Side-chain replacements in a nanobody against a PaaI family thioesterase

The starting design was a nanobody (VHH) of 112 residues, modelled against a strand-rich face of an archaeal PaaI family thioesterase. Every structure and effect described here was computed, and none rests on a binding measurement.

Target sequence: MDRDAILARMSDDAKPYIDAIVDMYEAPFARYIGIEIESLEKDRAVCSLELRPELMNSMGRGHGGAVYALIDHTFAIACNMSHPSTGQSNNVVFYRPASGKLTAVCVPINRSRSLEMYDVRVLNGEGKLVASSTCTAFVLRSE

Starting nanobody: EVQLVESGGGLVQAGGSLRLSCVASGIILDSFMNAWYRQPPGNERDWVATILHGTTVAADSVKGRFTVSRDNAKNTLYLQMNSLEPEDTATYYCWDYSNDIWGQGTLVTVSS

Backbone model:
């Protein structure tokens, strides 16, 4: 999707950060996996992934690595939206086999001076929980 | 007693709007995850939309037309339905993830 399509998915409070969002959206790995933006609010992100055959595990279900990629990218958008940070940890739990279209929702749950914690939940097309993660970002400061 | 009670269903013409309400009693709708599902006549229950920590997602079939919201002061979940189509005819149910409870449902009929 182009810049205007991304803007159309952003709330007003997220629009000032469009340049950072476009840069992260265009990351080669995210384009290769096929992660798309569904909606953005300030420091909150909803992304999706349509699972294709190349993303399956040996049992014909969505590979855990593909689900992890969706989680990590959605988290990266949220935590780097309004200021630069680096992912420090993702603690992922899988609940259900992944298939079809997956939707990840990332929201902040706690902020301190140097560490920010985010909650990521992955739903399938039936609205059922596929995976969850607690993600920690280390805030990068120049001062 | 713990229950969810939906209301606001009824008959509406195609292109119209309705707002459904789901009032919780005996529990507090927490900020984690609440959802709307619907069951069209003779079909299985389908996911409509979810609110999770104030962020919303919707099924592709209703995206851009339906909006879920929550008013914590009134302990109420809402579904704003716009641009209704005959295919939206269903019994609509609200669901609370934390307590795994469902409402009794409210019928929405969209006429052509």
């Amino acid at each position: 999707m182009d810049r205007d399509a991304i803007l159309a998915r952003m709330s007003d409070d997220a629009k000032p950060y469009i340049d950072a969002i476009v840069d992260m959206y265009e990351a080669p790995f995210a384009r290769y996996i096929g992660i798309e933006i569904e909606s953005l609010e300030k420091d909150r992100a909803v992304c999706s992934l349509e699972l294709r055959p190349e993303l399956m595990n040996s049992m014909g279900r969505g590979h855990g690595g593909a689900v992890y990629a969706l989680i990590d990218h959605t988290f990266a958008i949220a935590c780097n939206m309004s200021h630069p940070s680096t992912g420090q940890s993702n603690n992922v739990v899988f609940y259900r086999p992944a298939s079809g279209k997956l939707t990840a929702v990332c929201v902040p749950i706690n902020r301190s001076r140097s560490l920010e914690m985010y909650d990521v939940r992955v739903l399938n097309g039936e609205g059922k929980l596929v995976a969850s993660s607690t993600c920690t970002a280390f805030v990068l400061r120049s001062e | 007693e713990v229950q969810l009670v939906e209301s606001g269903g009824g008959l509406v013409q195609a292109g119209g709007s309705l707002r459904l309400s789901c009032v919780a009693s005996g529990i507090i709708l927490d900020s984690f995850m609440n959802a709307w599902y619907r069951q069209p006549p003779g079909n299985e229950r389908d996911w409509v939309a979810t609110i999770l920590h104030g962020t919303t997602v919707a099924a592709d079939s209703v995206k851009g037309r339906f909006t879920v919201s929550r008013d914590n002061a009134k302990n109420t979940l809402y579904l704003q339905m716009n641009s209704l189509e005959p295919e939206d005819t269903a019994t609509y149910y609200c669901w609370d993830y934390s307590n795994d409870i469902w409402g009794q449902g409210t019928l929405v009929t969209v006429s052509s």

Residues are numbered sequentially along each chain, without an antibody scheme. The nanobody's CDR2 lay across the target's strands: T50 against L123, L52 against R121, H53 against V107, T55 against V105, and V57 against V46 and T103. Target R44 hydrogen-bonded to T55 and the H53 backbone, while F32 in CDR1 rested on target R121. In the framework, Y37 and W47 met the target loop around E126, and D60 and K63 formed salt bridges with target K101 and E38, respectively.

Each candidate was made from the best design so far, called the reference, and compared with it. Replacements always refer to the nanobody.

H53I gave a poorer predicted binder. Histidine had leaned on target V107, with its backbone bonded to R44. The isoleucine candidate could not be placed reliably, so no new contacts were available to explain the loss.

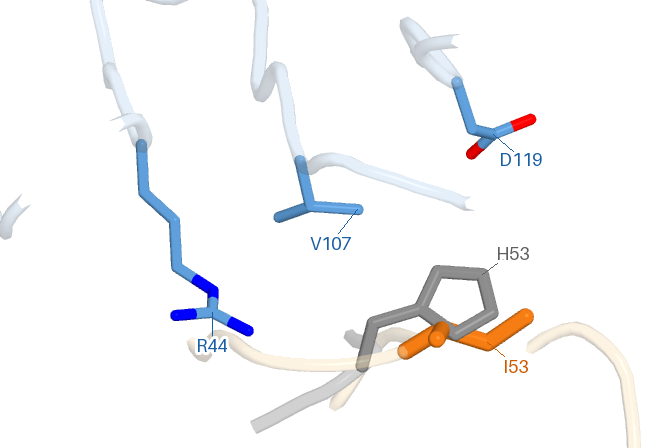
H53I near target R44, V107 and D119, with the old side chain in gray, the new one in orange and target residues in blue. The close-ups each come from a single predicted structure, whose polar contacts are dashed; a bond that most other predictions lack is treated as absent in the text.

F32D+S98D was computed to be favorable and became the reference. The CDR1 phenylalanine had rested on target R121, but neither new aspartate held a consistent contact, nor had S98 in CDR3. Added negative charge might suit a site bearing arginines and lysines, though the contacts did not account for the gain.

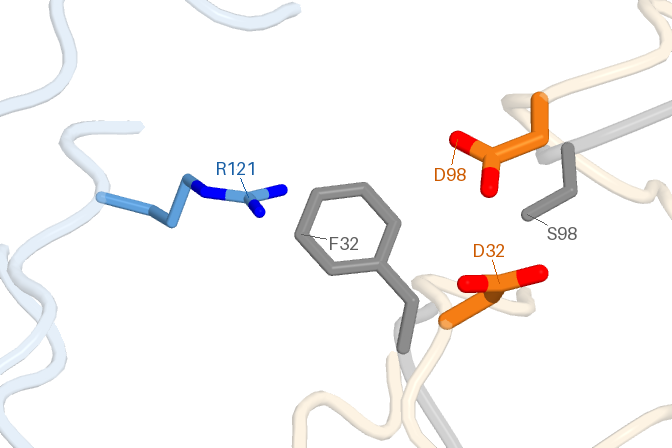
F32D+S98D, shown with target R121.

With L52I+H53V+G54K, predicted binding was reduced. I52 kept leucine's contacts with target V105 and R121, but V53 only grazed V107, and target R44 lost its hydrogen bonds to positions 53 and 55. The lysine also brought positive charge close to that arginine, so repulsion may have added to the looser fit.

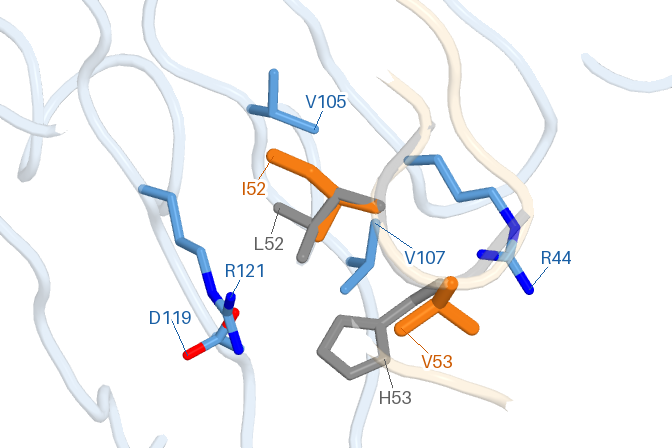
L52I and H53V among target R44, V105, V107, D119 and R121.

M33Q+H53I+T55V ranked higher and was carried forward. In CDR1, methionine had only brushed target R121 and L123, whereas glutamine hydrogen-bonded to the backbone of target G127. I53 nestled against target V105, V107, D119 and R121, V55 stayed on V105, and L52 reached L123. CDR2 thus exchanged its bonds to target R44 for broader nonpolar contact. Since H53I alone had been unfavorable, its value apparently depended on the surrounding sequence.

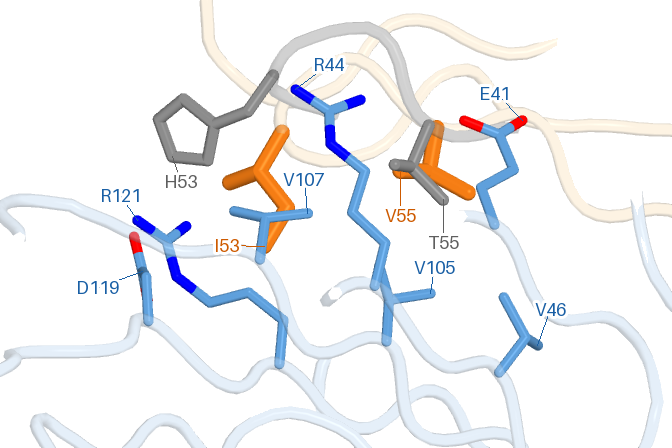
H53I and T55V facing target R44, V105, V107 and their neighbors.

Q33V+Y97D left predicted binding essentially unchanged, and the reference stayed. V33 touched target L129, while CDR3 position 97 traded that leucine for a salt bridge with target R96. Q33 and Y37 no longer bonded to the target's G127 backbone, but T50 did, and V57 and W95 gained contact with target L123 and K128, respectively. Gains and losses seemed to cancel.

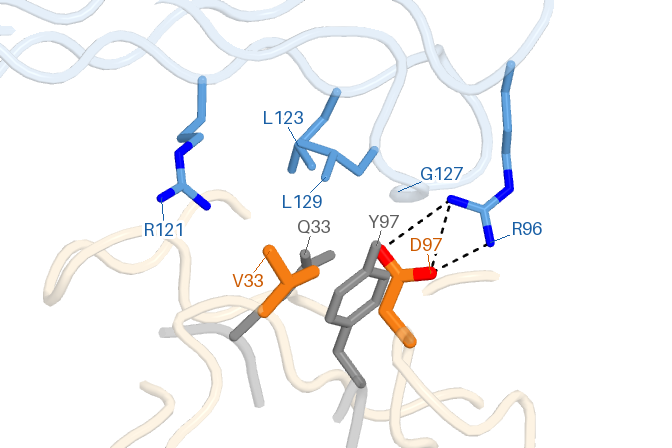
Q33V+Y97D with target R96, R121, L123, G127 and L129.

L52E+I53P+V57L was far inferior by the score and yielded no dependable binding geometry. The original side chains had covered a largely nonpolar strip including target V46, V105, V107 and L123. A charge there, a proline constraining the loop or extra bulk at 57 could each have contributed.

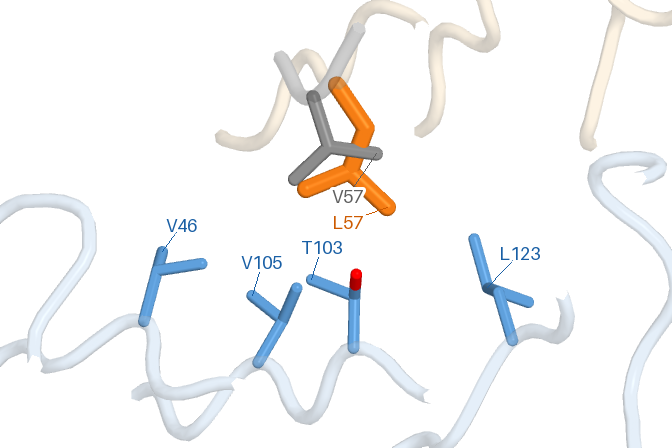
V57L beside target V46, T103, V105 and L123.

D32R+G54N ranked much lower. In the current reference, D32 had settled into a salt bridge with target R121, which arginine could not replace. N54 hydrogen-bonded to target R44, and V55 gained contact with R44 and V107. However, L52 slipped off target L123, and I53 off V105 and D119, suggesting that CDR2 had shifted.

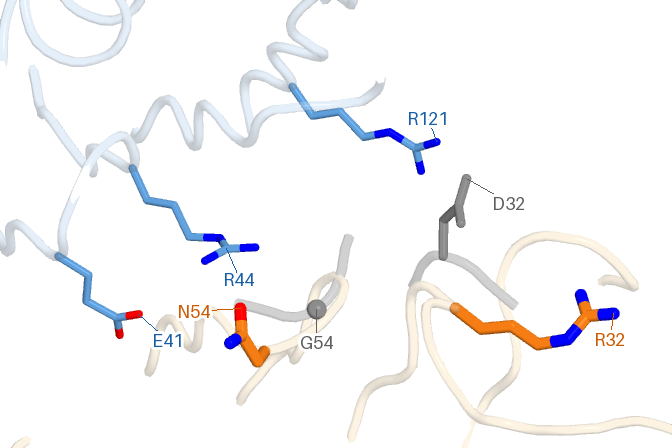
D32R+G54N near target E41, R44 and R121.

G54N alone was computed to be unfavorable. Like glycine, the asparagine only skimmed target R44, so the contacts left the loss unexplained; the loop may need glycine's backbone freedom. The larger drop in the preceding candidate implied a further cost from D32R.

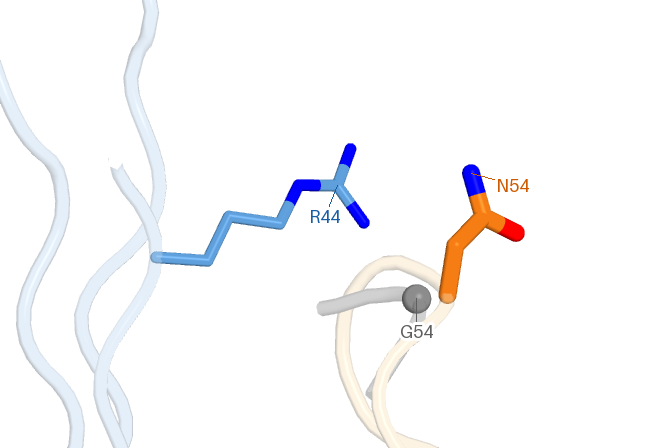
G54N next to target R44.

L52F+Y97R produced a much poorer predicted binder. Phenylalanine kept leucine's partners, target V105, R121 and L123, but I53 lost target V105, V107 and D119, while V55 picked up R44 and V107. R97 gave up tyrosine's contact with target L129 and approached the like charge of R121. Both crowding and repulsion were plausible causes.

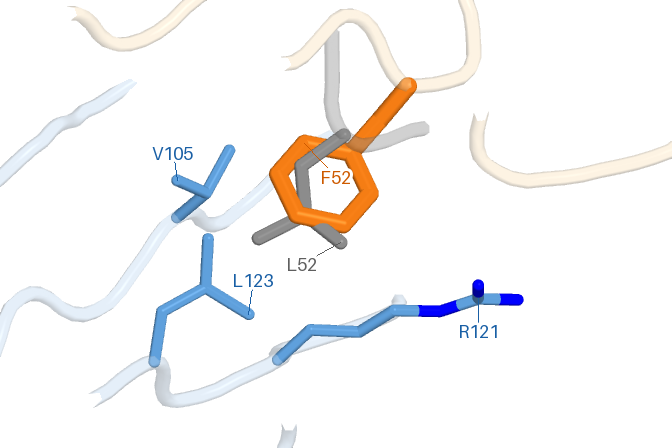
L52F against target V105, R121 and L123.

For V57Q+Y97F, predicted binding was sharply reduced, and the model found no convincing placement. V57 had sat on target V46 and T103, and Y97 on L129. Because phenylalanine merely lacks tyrosine's hydroxyl, the longer, polar glutamine seemed the likelier cause, although it was not tested alone.

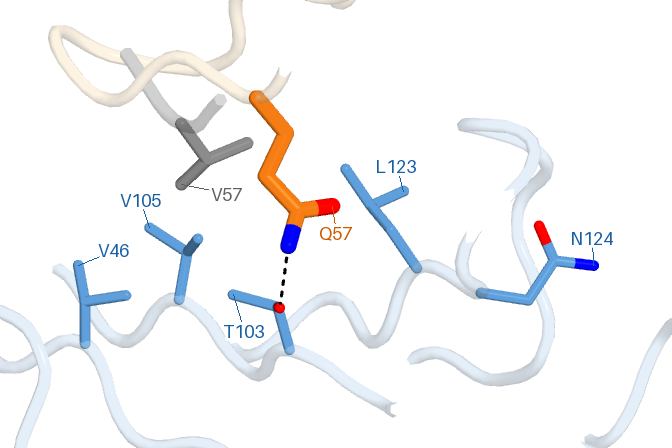
V57Q with target V46, T103, V105, L123 and N124.

N34L was superior by the score and became the reference. Neither side chain at this CDR1 position made lasting contact with the target, but W95 in CDR3 now lay against target K128. The effect was presumably indirect, perhaps through better packing within the nanobody.

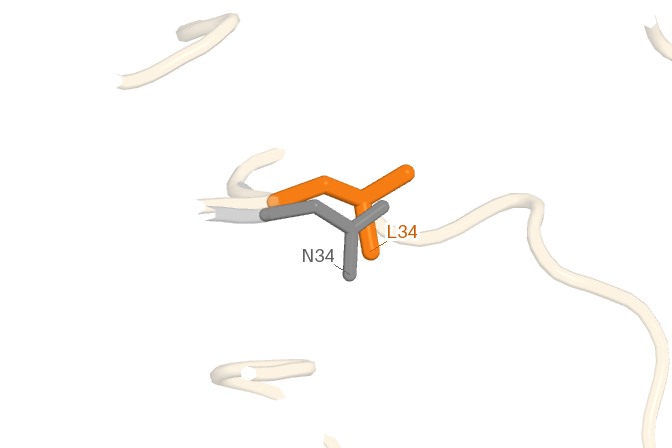
N34L, with no target residue close enough to be drawn.

D32L+L52I+V57A was computed to be strongly unfavorable. Leucine removed the salt bridge with target R121, I52 missed L123, and the small alanine scarcely reached T103 and V105. Q33 switched its hydrogen bond from target G127 to R121. Once again, I53 left target V105 and D119 while V55 gained R44 and V107, a rearrangement that had also accompanied earlier large losses.

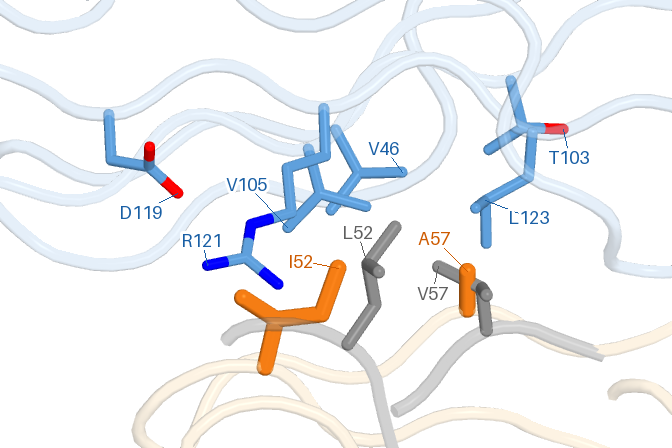
L52I and V57A over target V46, T103, V105, D119, R121 and L123.

T56P+Y97A improved predicted binding, and both replacements were retained. Position 56 in CDR2 had no stable target contact before or after, and alanine gave up tyrosine's contact with target L129. D60 did settle more closely against target K101. Proline may have stiffened CDR2 in a useful shape, but the contacts said little about which replacement helped.

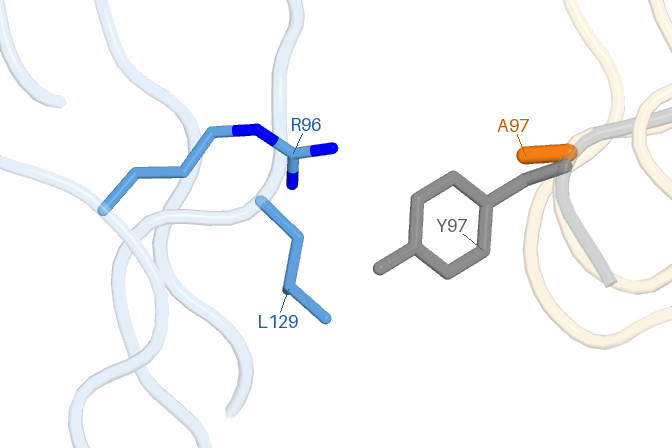
Y97A near target R96 and L129.

I53L+V55H ranked lower. Leucine kept target V107, D119 and R121 but missed V105. Histidine still touched target V105 and extended to E41 and R44, while V57 lost target V46. The compact, β-branched pair apparently fitted these strands better.

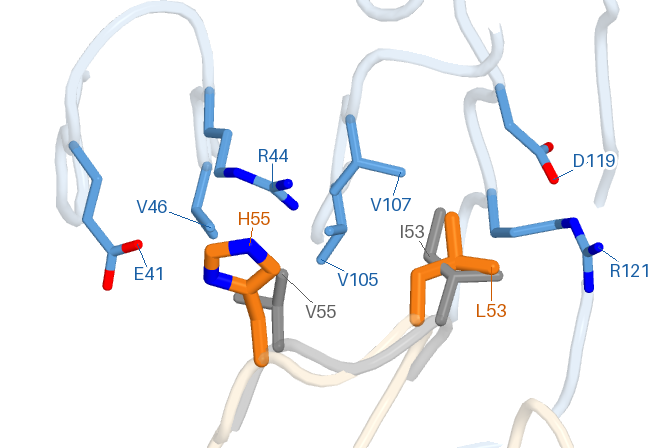
I53L+V55H with target E41, R44, V105, V107 and surrounding residues.

L52N was inferior by the score. Asparagine stayed on target V105 and L123 and hydrogen-bonded to the R121 backbone. Elsewhere, Q33 lost its bond to target G127, W47 lost target L123, and V57 lost target V46. The new hydrogen bond apparently could not repay these losses and the cost of burying a polar group.

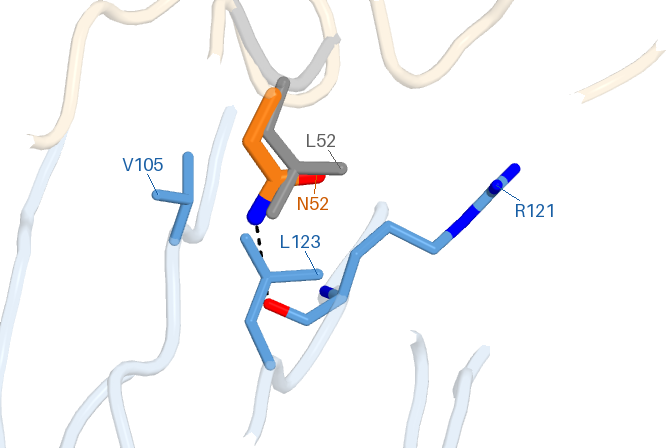
L52N among target V105, R121 and L123.

The best design overall carried F32D+M33Q+N34L+H53I+T55V+T56P+Y97A+S98D. It was a far better predicted binder than the start, with a confidently modelled interface.

Final nanobody: EVQLVESGGGLVQAGGSLRLSCVASGIILDSDQLAWYRQPPGNERDWVATILIGVPVAADSVKGRFTVSRDNAKNTLYLQMNSLEPEDTATYYCWDADNDIWGQGTLVTVSS

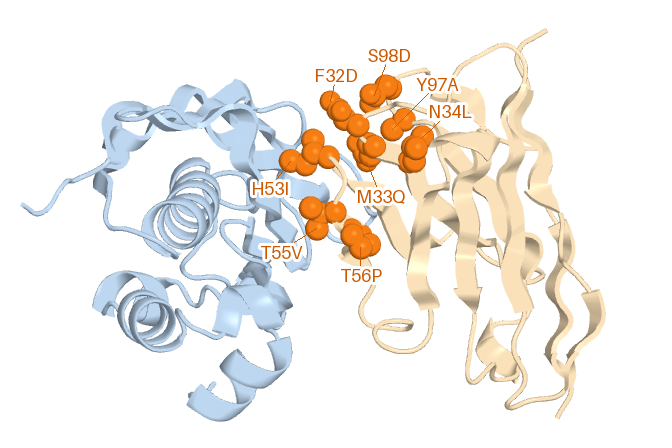
The final complex, with the target in pale blue, the nanobody in pale orange and side chains that differ from the start as orange spheres.

For this target, the predictions favored an aliphatic CDR2 surface, with L52, I53, V55 and V57 covering target V46, T103, V105, V107, R121 and L123, supported by T50. Shape appeared to matter as well as hydrophobicity: every candidate that replaced L52 or V57 ranked lower, although only L52N was tested alone. Glycine was preferred at 54.

Around that core, the favored design paired D32 with target R121, D60 with target K101 and K63 with target E38. Q33 and Y37 bonded to the backbone of the target's E126–G127 loop, with W47 and W95 resting against this region. Leucine at 34, and proline at 56 together with alanine at 97, ranked higher without steady contacts of their own. The predictions argued against positive charge near target R44 or R121, polar or bulky groups in the CDR2 core, and new hydrogen bonds gained at the expense of its close nonpolar fit.